Reading a nanobody interface on an Mth938-like protein

The surface this binder covers is made of one face of a helix, the neighbouring strands and a few loop residues, with hydrophobic and charged side chains side by side. It belongs to a bacterial Mth938-like domain-containing protein, and the binder is a 118-residue nanobody. All the structures and binding outcomes below come from computation, and none has been measured.

Target sequence: MLQLESIKDAYSFHSYDKHSAKLIKPDNNVHTNHSTENDLIEISSTTMIYKNVLKSDNLPASFNEFNEQCIENLLEYDAEIFLIGTGSSSRFPDKSILQYIAGNKLSIDFMDTGAASRTYNILTGEYRKVAVLIFFK

Starting nanobody: QVQLVESGGGLVQPGGSLRLSCVDSRSGVGYIASNWYRQAPGKERELVAALILSSITKYADSVKGRFTISRDNAKNTVYLQMRDLKPEDTAVYYCNLLDRSTGRYLPWGQGTQVTVSS

The two are predicted to dock like this:
Amino acid sequence: MLQLESIKDAYSFHSYDKHSAKLIKPDNNVHTNHSTENDLIEISSTTMIYKNVLKSDNLPASFNEFNEQCIENLLEYDAEIFLIGTGSSSRFPDKSILQYIAGNKLSIDFMDTGAASRTYNILTGEYRKVAVLIFFK
Amino acid sequence: QVQLVESGGGLVQPGGSLRLSCVDSRSGVGYIASNWYRQAPGKERELVAALILSSITKYADSVKGRFTISRDNAKNTVYLQMRDLKPEDTAVYYCNLLDRSTGRYLPWGQGTQVTVSS
């Protein structure tokens, strides 16, 4: 369990396992906050998370399919930090994708999904703008 | 047992340069944040530089343009390159690493003394 309470304006990770994660919904109204367990969302497919935006449609099912379009879509967010959760183990994308990243001088960090979840929570708790693309496969 | 070892300090004249090193005895470790702090006699410990994830850097205003933080992942070492050193940079320098796998800061090391005087 990573976190029990909601954060205004951003999703956060409550818990995760090998196949899924539970997210805490952003608290748009700080007036009422007691029913946090009813505010959980489970994700089990590739999901992009930034602030109060959660997108899972039209994304590759597995990290093996990670491509330049994933990067271009991710970079459209006005985030300071861009993370890729690569599933249960830390992986790097294909060499051609690494060359694309280097050639365009992009700053994108790859790590296993557990590490990405913890890193996202820590940095957003420090009020940084973090966009994360989470794979489970 | 985890031990951070800072090194590279010493006595240097104003305008000189030093490169500090911070070595974590473990191998293959990643960090969310790698920080350098300093503490002068009678003062509180203050943040000097930070490297967040792979490339995001932050510096105290007093050292911007003179100090550079970097990391060599193969050697598991964090560096602080200090140029154009001034007497006010005299302090014990400490590194402080936020472990990616645990989400916790490692214990402080002994630090390394930097003394800038003519």

Nanobody residues are numbered sequentially along the chain, without an antibody numbering scheme. Each variant is built on the baseline, meaning the best design so far, and compared with it.

We begin with S54N in CDR2 and S101P in CDR3. Binder Ser54 makes backbone and side-chain hydrogen bonds to target Asp109, while the backbone of Ser101 bonds to target Arg118. The variant ranks lower and is set aside. It has no reliable modelled pose, so we cannot tell which swap is responsible.

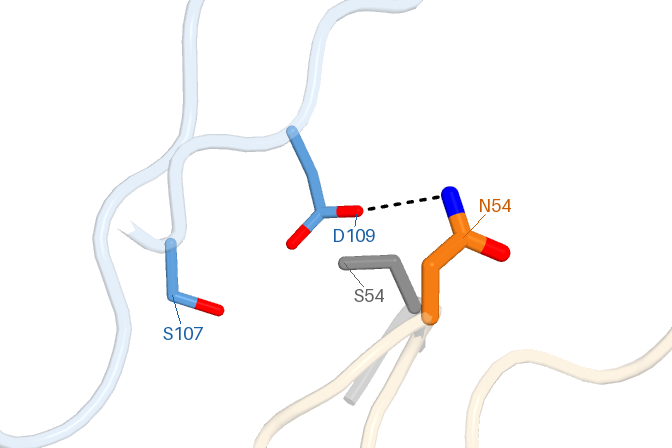
S54N near target Ser107 and Asp109, with the old side chain gray, the new one orange and target residues blue. These views use one predicted model apiece and draw its polar contacts as dashes; only those that persist from model to model count as bonds in the text.

L53W replaces a CDR2 leucine that rests against target Asp109, Thr119 and Leu123. This is predicted to weaken binding greatly. The complex cannot be modelled with confidence, and a plausible explanation is that tryptophan's rigid double ring does not fit the leucine's space.

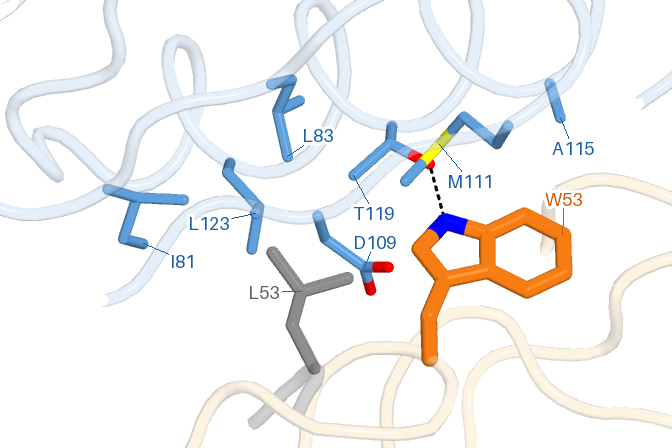
L53W among target Leu83, Asp109, Met111, Thr119 and Leu123.

Next, S54P changes the serine bonded to target Asp109, and R104E reverses the charge of a CDR3 residue with no steady contact. The pair ranks far lower, with no dependable pose. Proline has neither a hydroxyl nor a backbone NH to offer the aspartate, which may matter, although the charge reversal could also contribute.

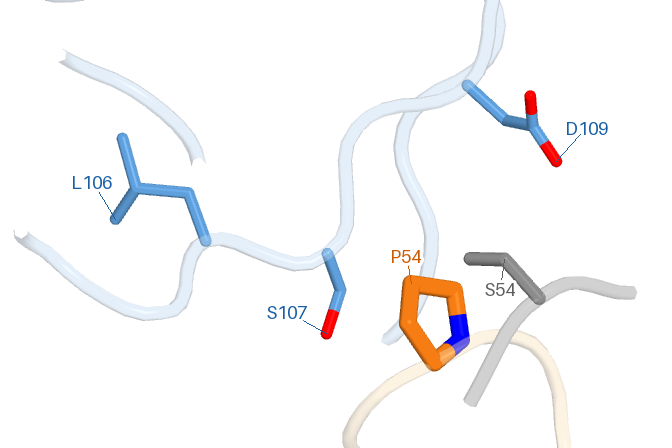
S54P beside target Leu106, Ser107 and Asp109.

In CDR1, A33I enlarges an alanine that makes no lasting contact with the target. The variant is predicted to bind more tightly and becomes the baseline. Ile33 reaches Leu123 on the target helix, and the gain probably comes from burying more hydrophobic surface.

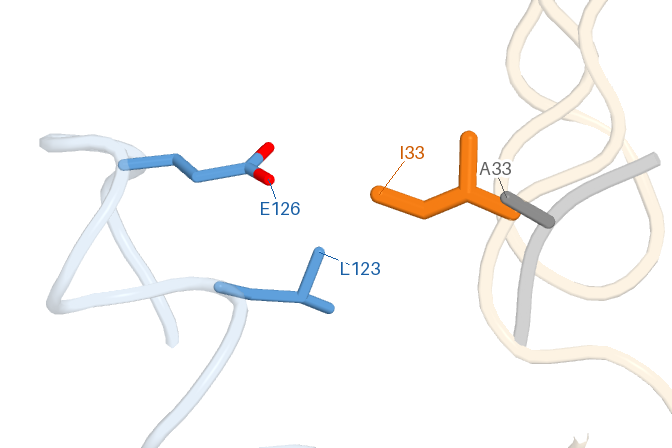
A33I with target Leu123 and Glu126.

I52V and K58I both fall in CDR2, where Ile52 lies against target Leu123 and Arg128, and Lys58 sits near the like charge of that arginine. Together they are predicted to weaken binding sharply, and the baseline stands. No trustworthy pose emerges. Valine may leave a gap and isoleucine may suit position 58 poorly, but the two effects cannot be separated.

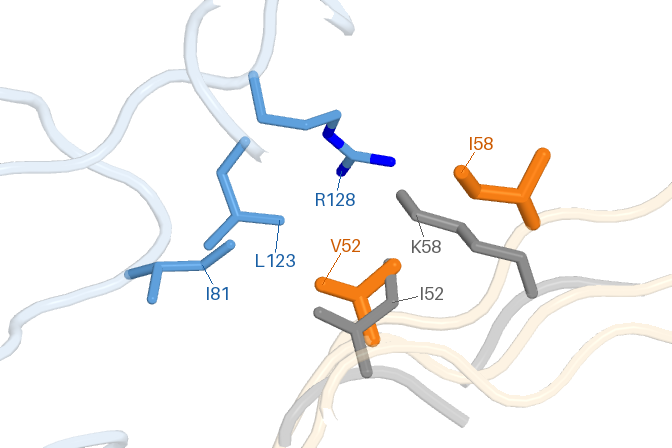
I52V and K58I near target Ile81, Leu123 and Arg128.

S101D and Y105S alter CDR3, where Ser101 bonds through its backbone to target Arg118 and Tyr105 only grazes target Glu126. The ranking is essentially unchanged, so neither swap is kept. Asp101 preserves the bond but lies near the like-charged target Asp112, and Ser105 makes no steady contact. A backbone bond can survive a change of side chain, which may explain the tolerance.

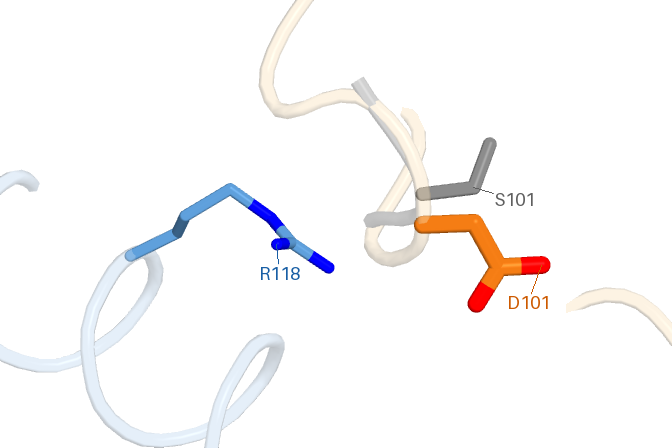
S101D next to target Arg118.

L53E and S54R put charges in place of the binder leucine touching target Asp109, Thr119 and Leu123 and the serine bonded to Asp109. This variant ranks about level with the baseline, which stays. Glu53 leans on target Ile81, close to the negative Asp109, and Arg54 lies against target Ser107. Binder Ser55 loses its bond to Ser107, while the backbone of binder Thr102 gains one to target Arg118. The interface seems to rearrange, with gains offsetting losses.

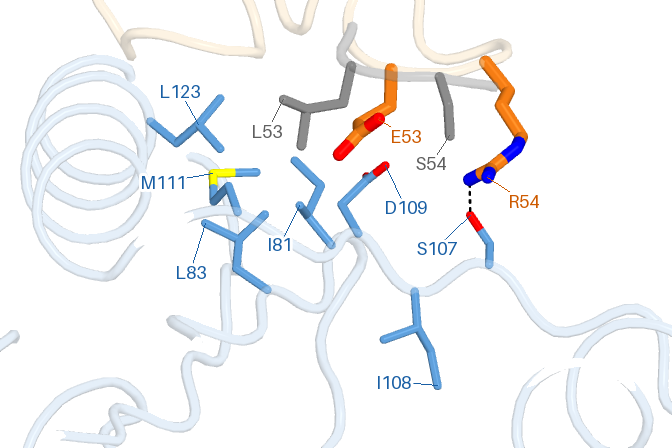
L53E and S54R among target Ile81, Ser107, Asp109 and Leu123.

Now take S55T and L98A. In the binder, Ser55 hydrogen-bonds to target Ser107, and Leu98 of CDR3 presses on target Ile122. The variant is predicted to bind more weakly and is dropped. Thr55 has no stable contact and Ala98 hardly reaches Ile122. Binder Tyr105 picks up target Ile122 and Glu126, but Ser54 loses its bond to target Asp109 and Arg100 leaves target Met111 and Ala115. The losses apparently outweigh the gains.

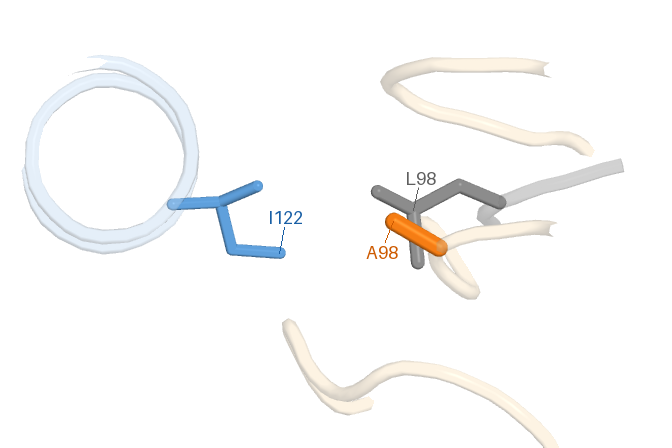
L98A opposite target Ile122.

G103F adds a ring to a CDR3 glycine that just brushes target Ile122. It is predicted to strengthen binding and is carried forward. Phe103 covers Ala115, Arg118 and Ile122 along the target helix, a likely source of the gain, since even arginine offers a ring a nonpolar stem to lie on. Binder Lys58 also forms a salt bridge with target Glu80 and Tyr105 bonds to target Glu126, though Ile32 loses touch with target Thr119 and Leu123.

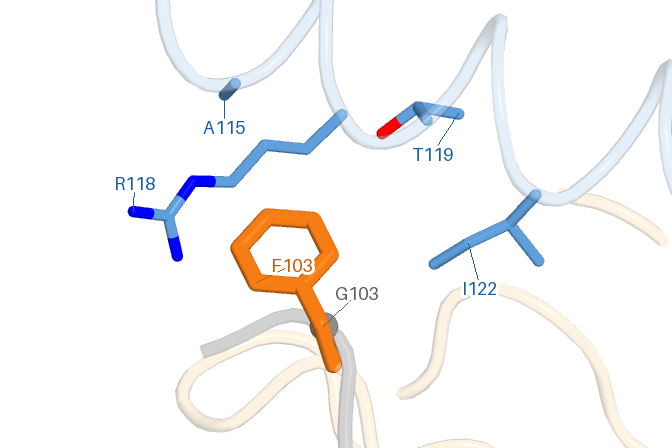
G103F with target Ala115, Arg118, Thr119 and Ile122.

I56F and F103W enlarge two binder residues: Ile56 of CDR2, which touches target Ile81, and the phenylalanine on the helix. The result ranks higher, and both swaps join the baseline. Phe56 spans target Glu80 and Ile81, while Trp103 adds target Thr119 to the helix contacts. Broader coverage probably helps, though we cannot assign it to one ring.

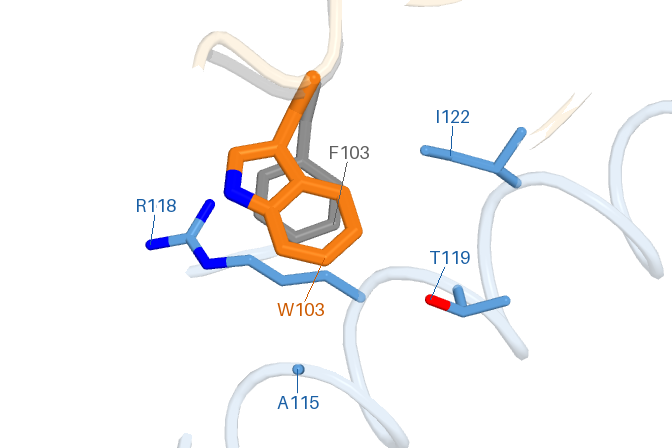
F103W with target Ala115, Arg118, Thr119 and Ile122.

G30S changes a CDR1 glycine with no steady contact, and W103F reverses the swap at the tryptophan covering target Ala115, Arg118, Thr119 and Ile122. Predicted binding stays much the same, and the baseline is retained. Ser30 finds no partner, and Phe103 gives up only Thr119. Either ring seems adequate, which suggests, without isolating it, that Phe56 contributed to the previous gain.

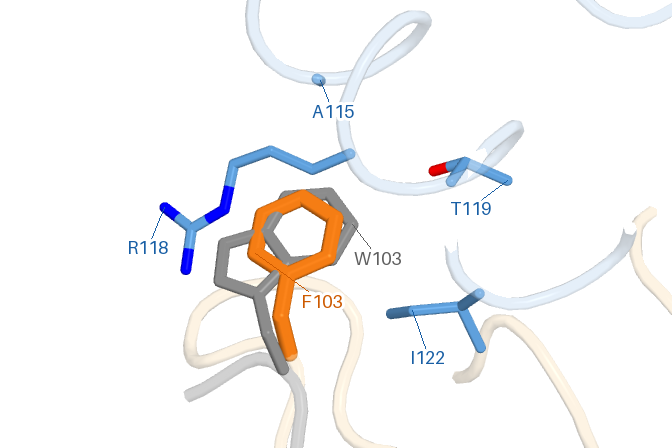
W103F against target Ala115, Arg118, Thr119 and Ile122.

L98I and R100M act on CDR3, where Leu98 contacts target Ile122 and Arg100 now scarcely meets target Met111. This combination is predicted to bind more tightly, and both swaps are kept. Ile98 holds on to Ile122, Met100 settles against Met111, and binder Ile32 now touches target Thr119, Ile122 and Leu123. An uncharged side chain plausibly suits the target methionine better, but the isoleucine may share the credit.

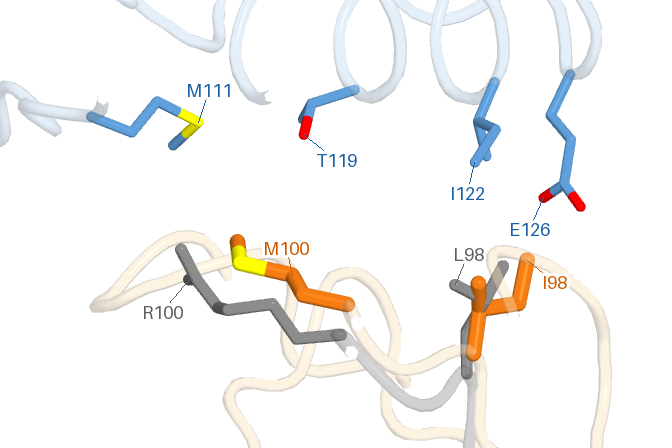
L98I and R100M near target Met111, Thr119, Ile122 and Glu126.

S55N and Y105L replace two binder hydrogen-bonding residues: the serine paired with target Ser107 and the tyrosine that both bonds to and rests on target Glu126. The variant ranks lower and is not adopted. Asn55 keeps its bond, but Leu105 makes no steady contact and binder Ile32 loses target Thr119. Losing the tyrosine is a reasonable suspect, because it engages Glu126 more fully than when its earlier replacement was tolerated.

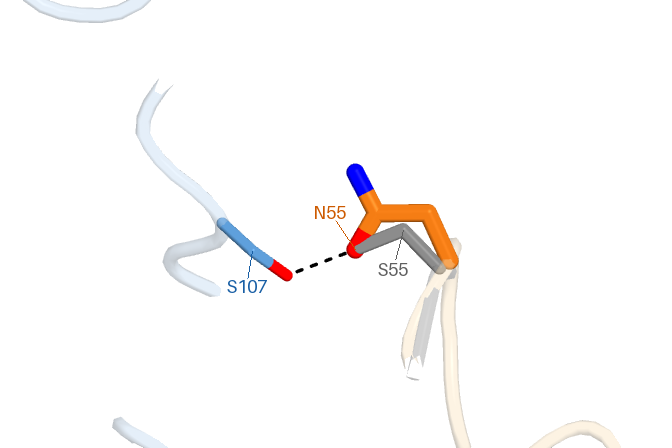
S55N beside target Ser107.

L53Y changes the binder leucine, which in this baseline sits among target Leu83, Asp109 and Thr119. The swap is predicted to weaken binding, so leucine stays. Tyr53 contacts target Asp109 and Met111 instead. Binder Ser55 makes more contact around target Ser107, but Ile32 loses target Ile122 and Leu123, and Ile52 loses target Arg128. The ring appears to shift the binder away from the helix.

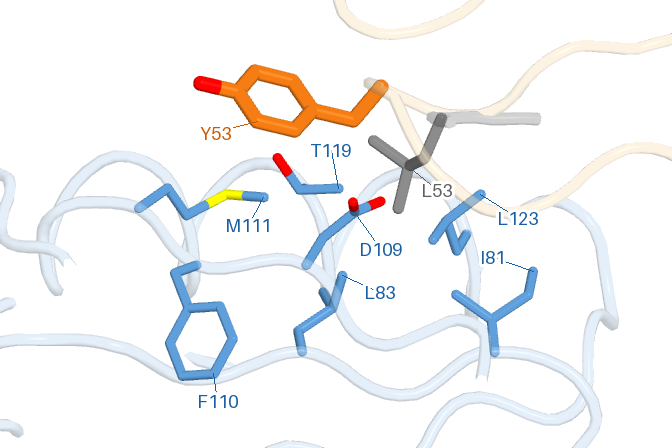
L53Y among target Leu83, Asp109, Met111, Thr119 and Leu123.

L53H tries a smaller, polar ring at the same site between target Leu83, Asp109 and Thr119. It ranks far lower and is discarded. His53 also turns to target Asp109 and Met111. Binder Ile32 trades target Ile122 and Leu123 for Met111, and Ile33 loses Leu123 as well. The loosened hold of CDR1 on the helix may account for the large drop.

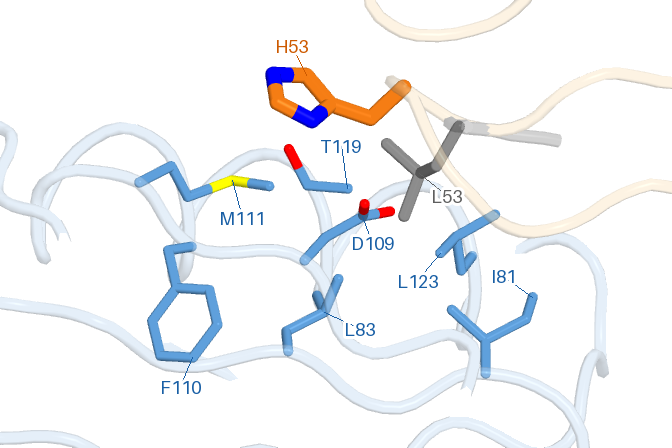
L53H among target Leu83, Asp109, Met111, Thr119 and Leu123.

With I52K, a lysine replaces the binder isoleucine nestled against target Ile81, Leu123 and Arg128. The variant is predicted to bind much more weakly, leaving the baseline in place. Its pose is too uncertain to read, but a positive charge between two hydrophobic residues and an arginine would be expected to be costly.

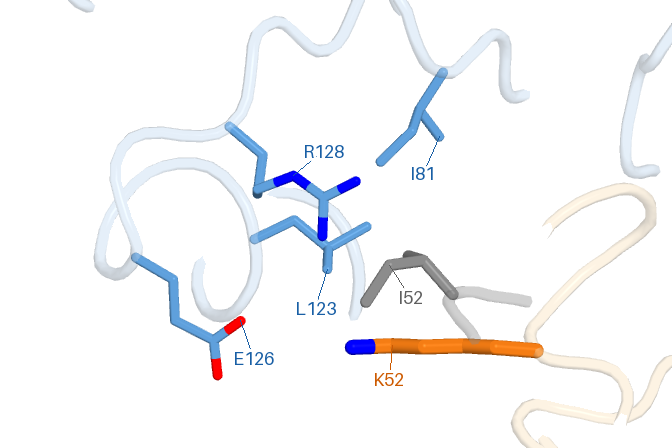
I52K near target Ile81, Leu123, Glu126 and Arg128.

I52V and F56K change that same isoleucine, on target Ile81, Leu123 and Arg128, and the phenylalanine covering target Glu80 and Ile81. The pair ranks lower and is not kept. Val52 no longer reaches Arg128, Lys56 touches only Glu80, and binder Leu53 slips off target Leu83. Thinner packing across the patch is the likely cause.

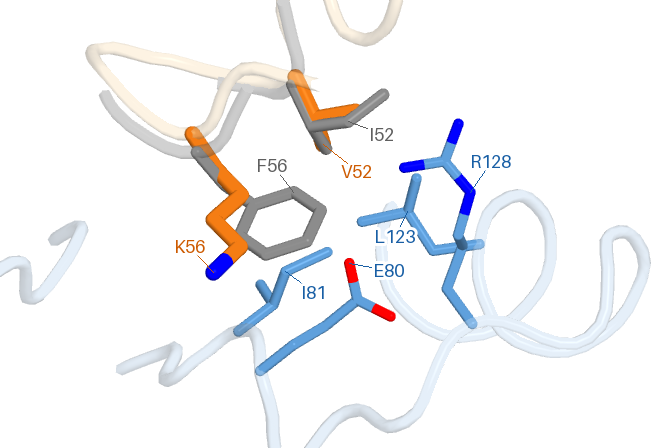
I52V and F56K near target Glu80, Ile81, Leu123 and Arg128.

L53F places a purely nonpolar ring where the binder leucine meets target Leu83, Asp109 and Thr119. It is predicted to weaken binding severely, and no convincing pose results. All four ring side chains tried here rank lower, whereas flexible glutamate was tolerated alongside Arg54, so shape seems to matter more than hydrophobicity alone.

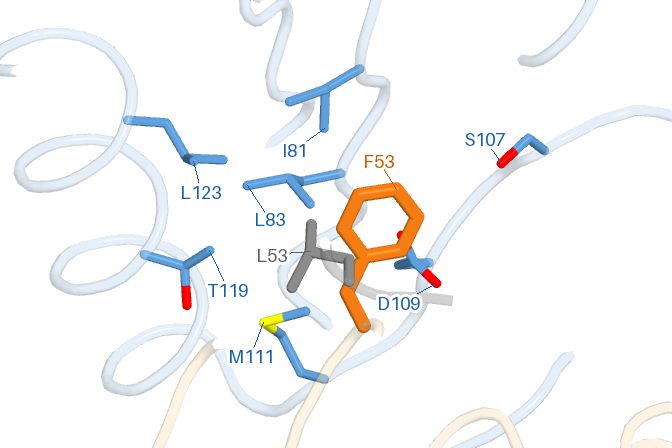
L53F among target Leu83, Asp109, Met111, Thr119 and Leu123.

The best design overall carries A33I, I56F, L98I, R100M and G103W. It ranks far higher than the starting nanobody, and its interface is predicted with confidence.

Final nanobody: QVQLVESGGGLVQPGGSLRLSCVDSRSGVGYIISNWYRQAPGKERELVAALILSSFTKYADSVKGRFTISRDNAKNTVYLQMRDLKPEDTAVYYCNLIDMSTWRYLPWGQGTQVTVSS

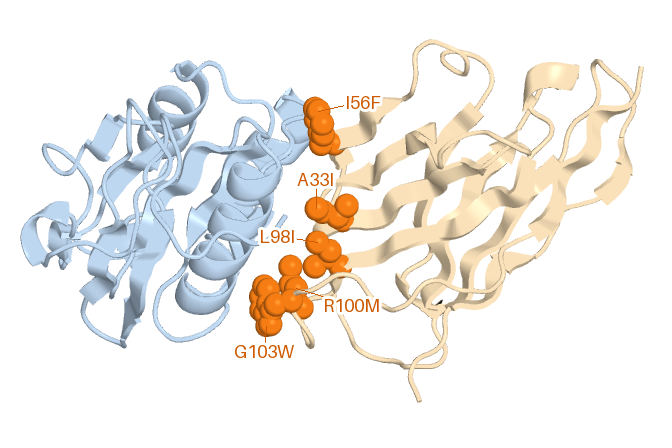
The final complex, with the target pale blue, the binder pale orange and the side chains that differ from the start as orange spheres.

For this target, the predictions favor broad hydrophobic coverage of the helix. Isoleucines at binder positions 32, 33 and 98 cover target Thr119, Ile122 and Leu123 between them. Tryptophan or phenylalanine at binder position 103 lies across target Ala115, Arg118 and Ile122, and binder Met100 meets target Met111.

On the strand side, they favor a close fit from CDR2: Ile52 against target Ile81, Leu123 and Arg128, Leu53 against target Leu83, Asp109 and Thr119, and Phe56 over target Glu80 and Ile81. Hydroxyl-bearing residues supply the polar links, with binder Ser54, Ser55 and Tyr105 bonding to target Asp109, Ser107 and Glu126 respectively.

The clearest things to avoid are a ring at binder position 53 and lysine at 52. Valine at 52, proline at 54 or 101 and alanine at 98 also appear only in lower-ranked variants, though always with a second swap. Added bulk is favored where a small residue leaves the helix uncovered, as at binder positions 33 and 103, and disfavored where the existing side chain already seems to fill its space.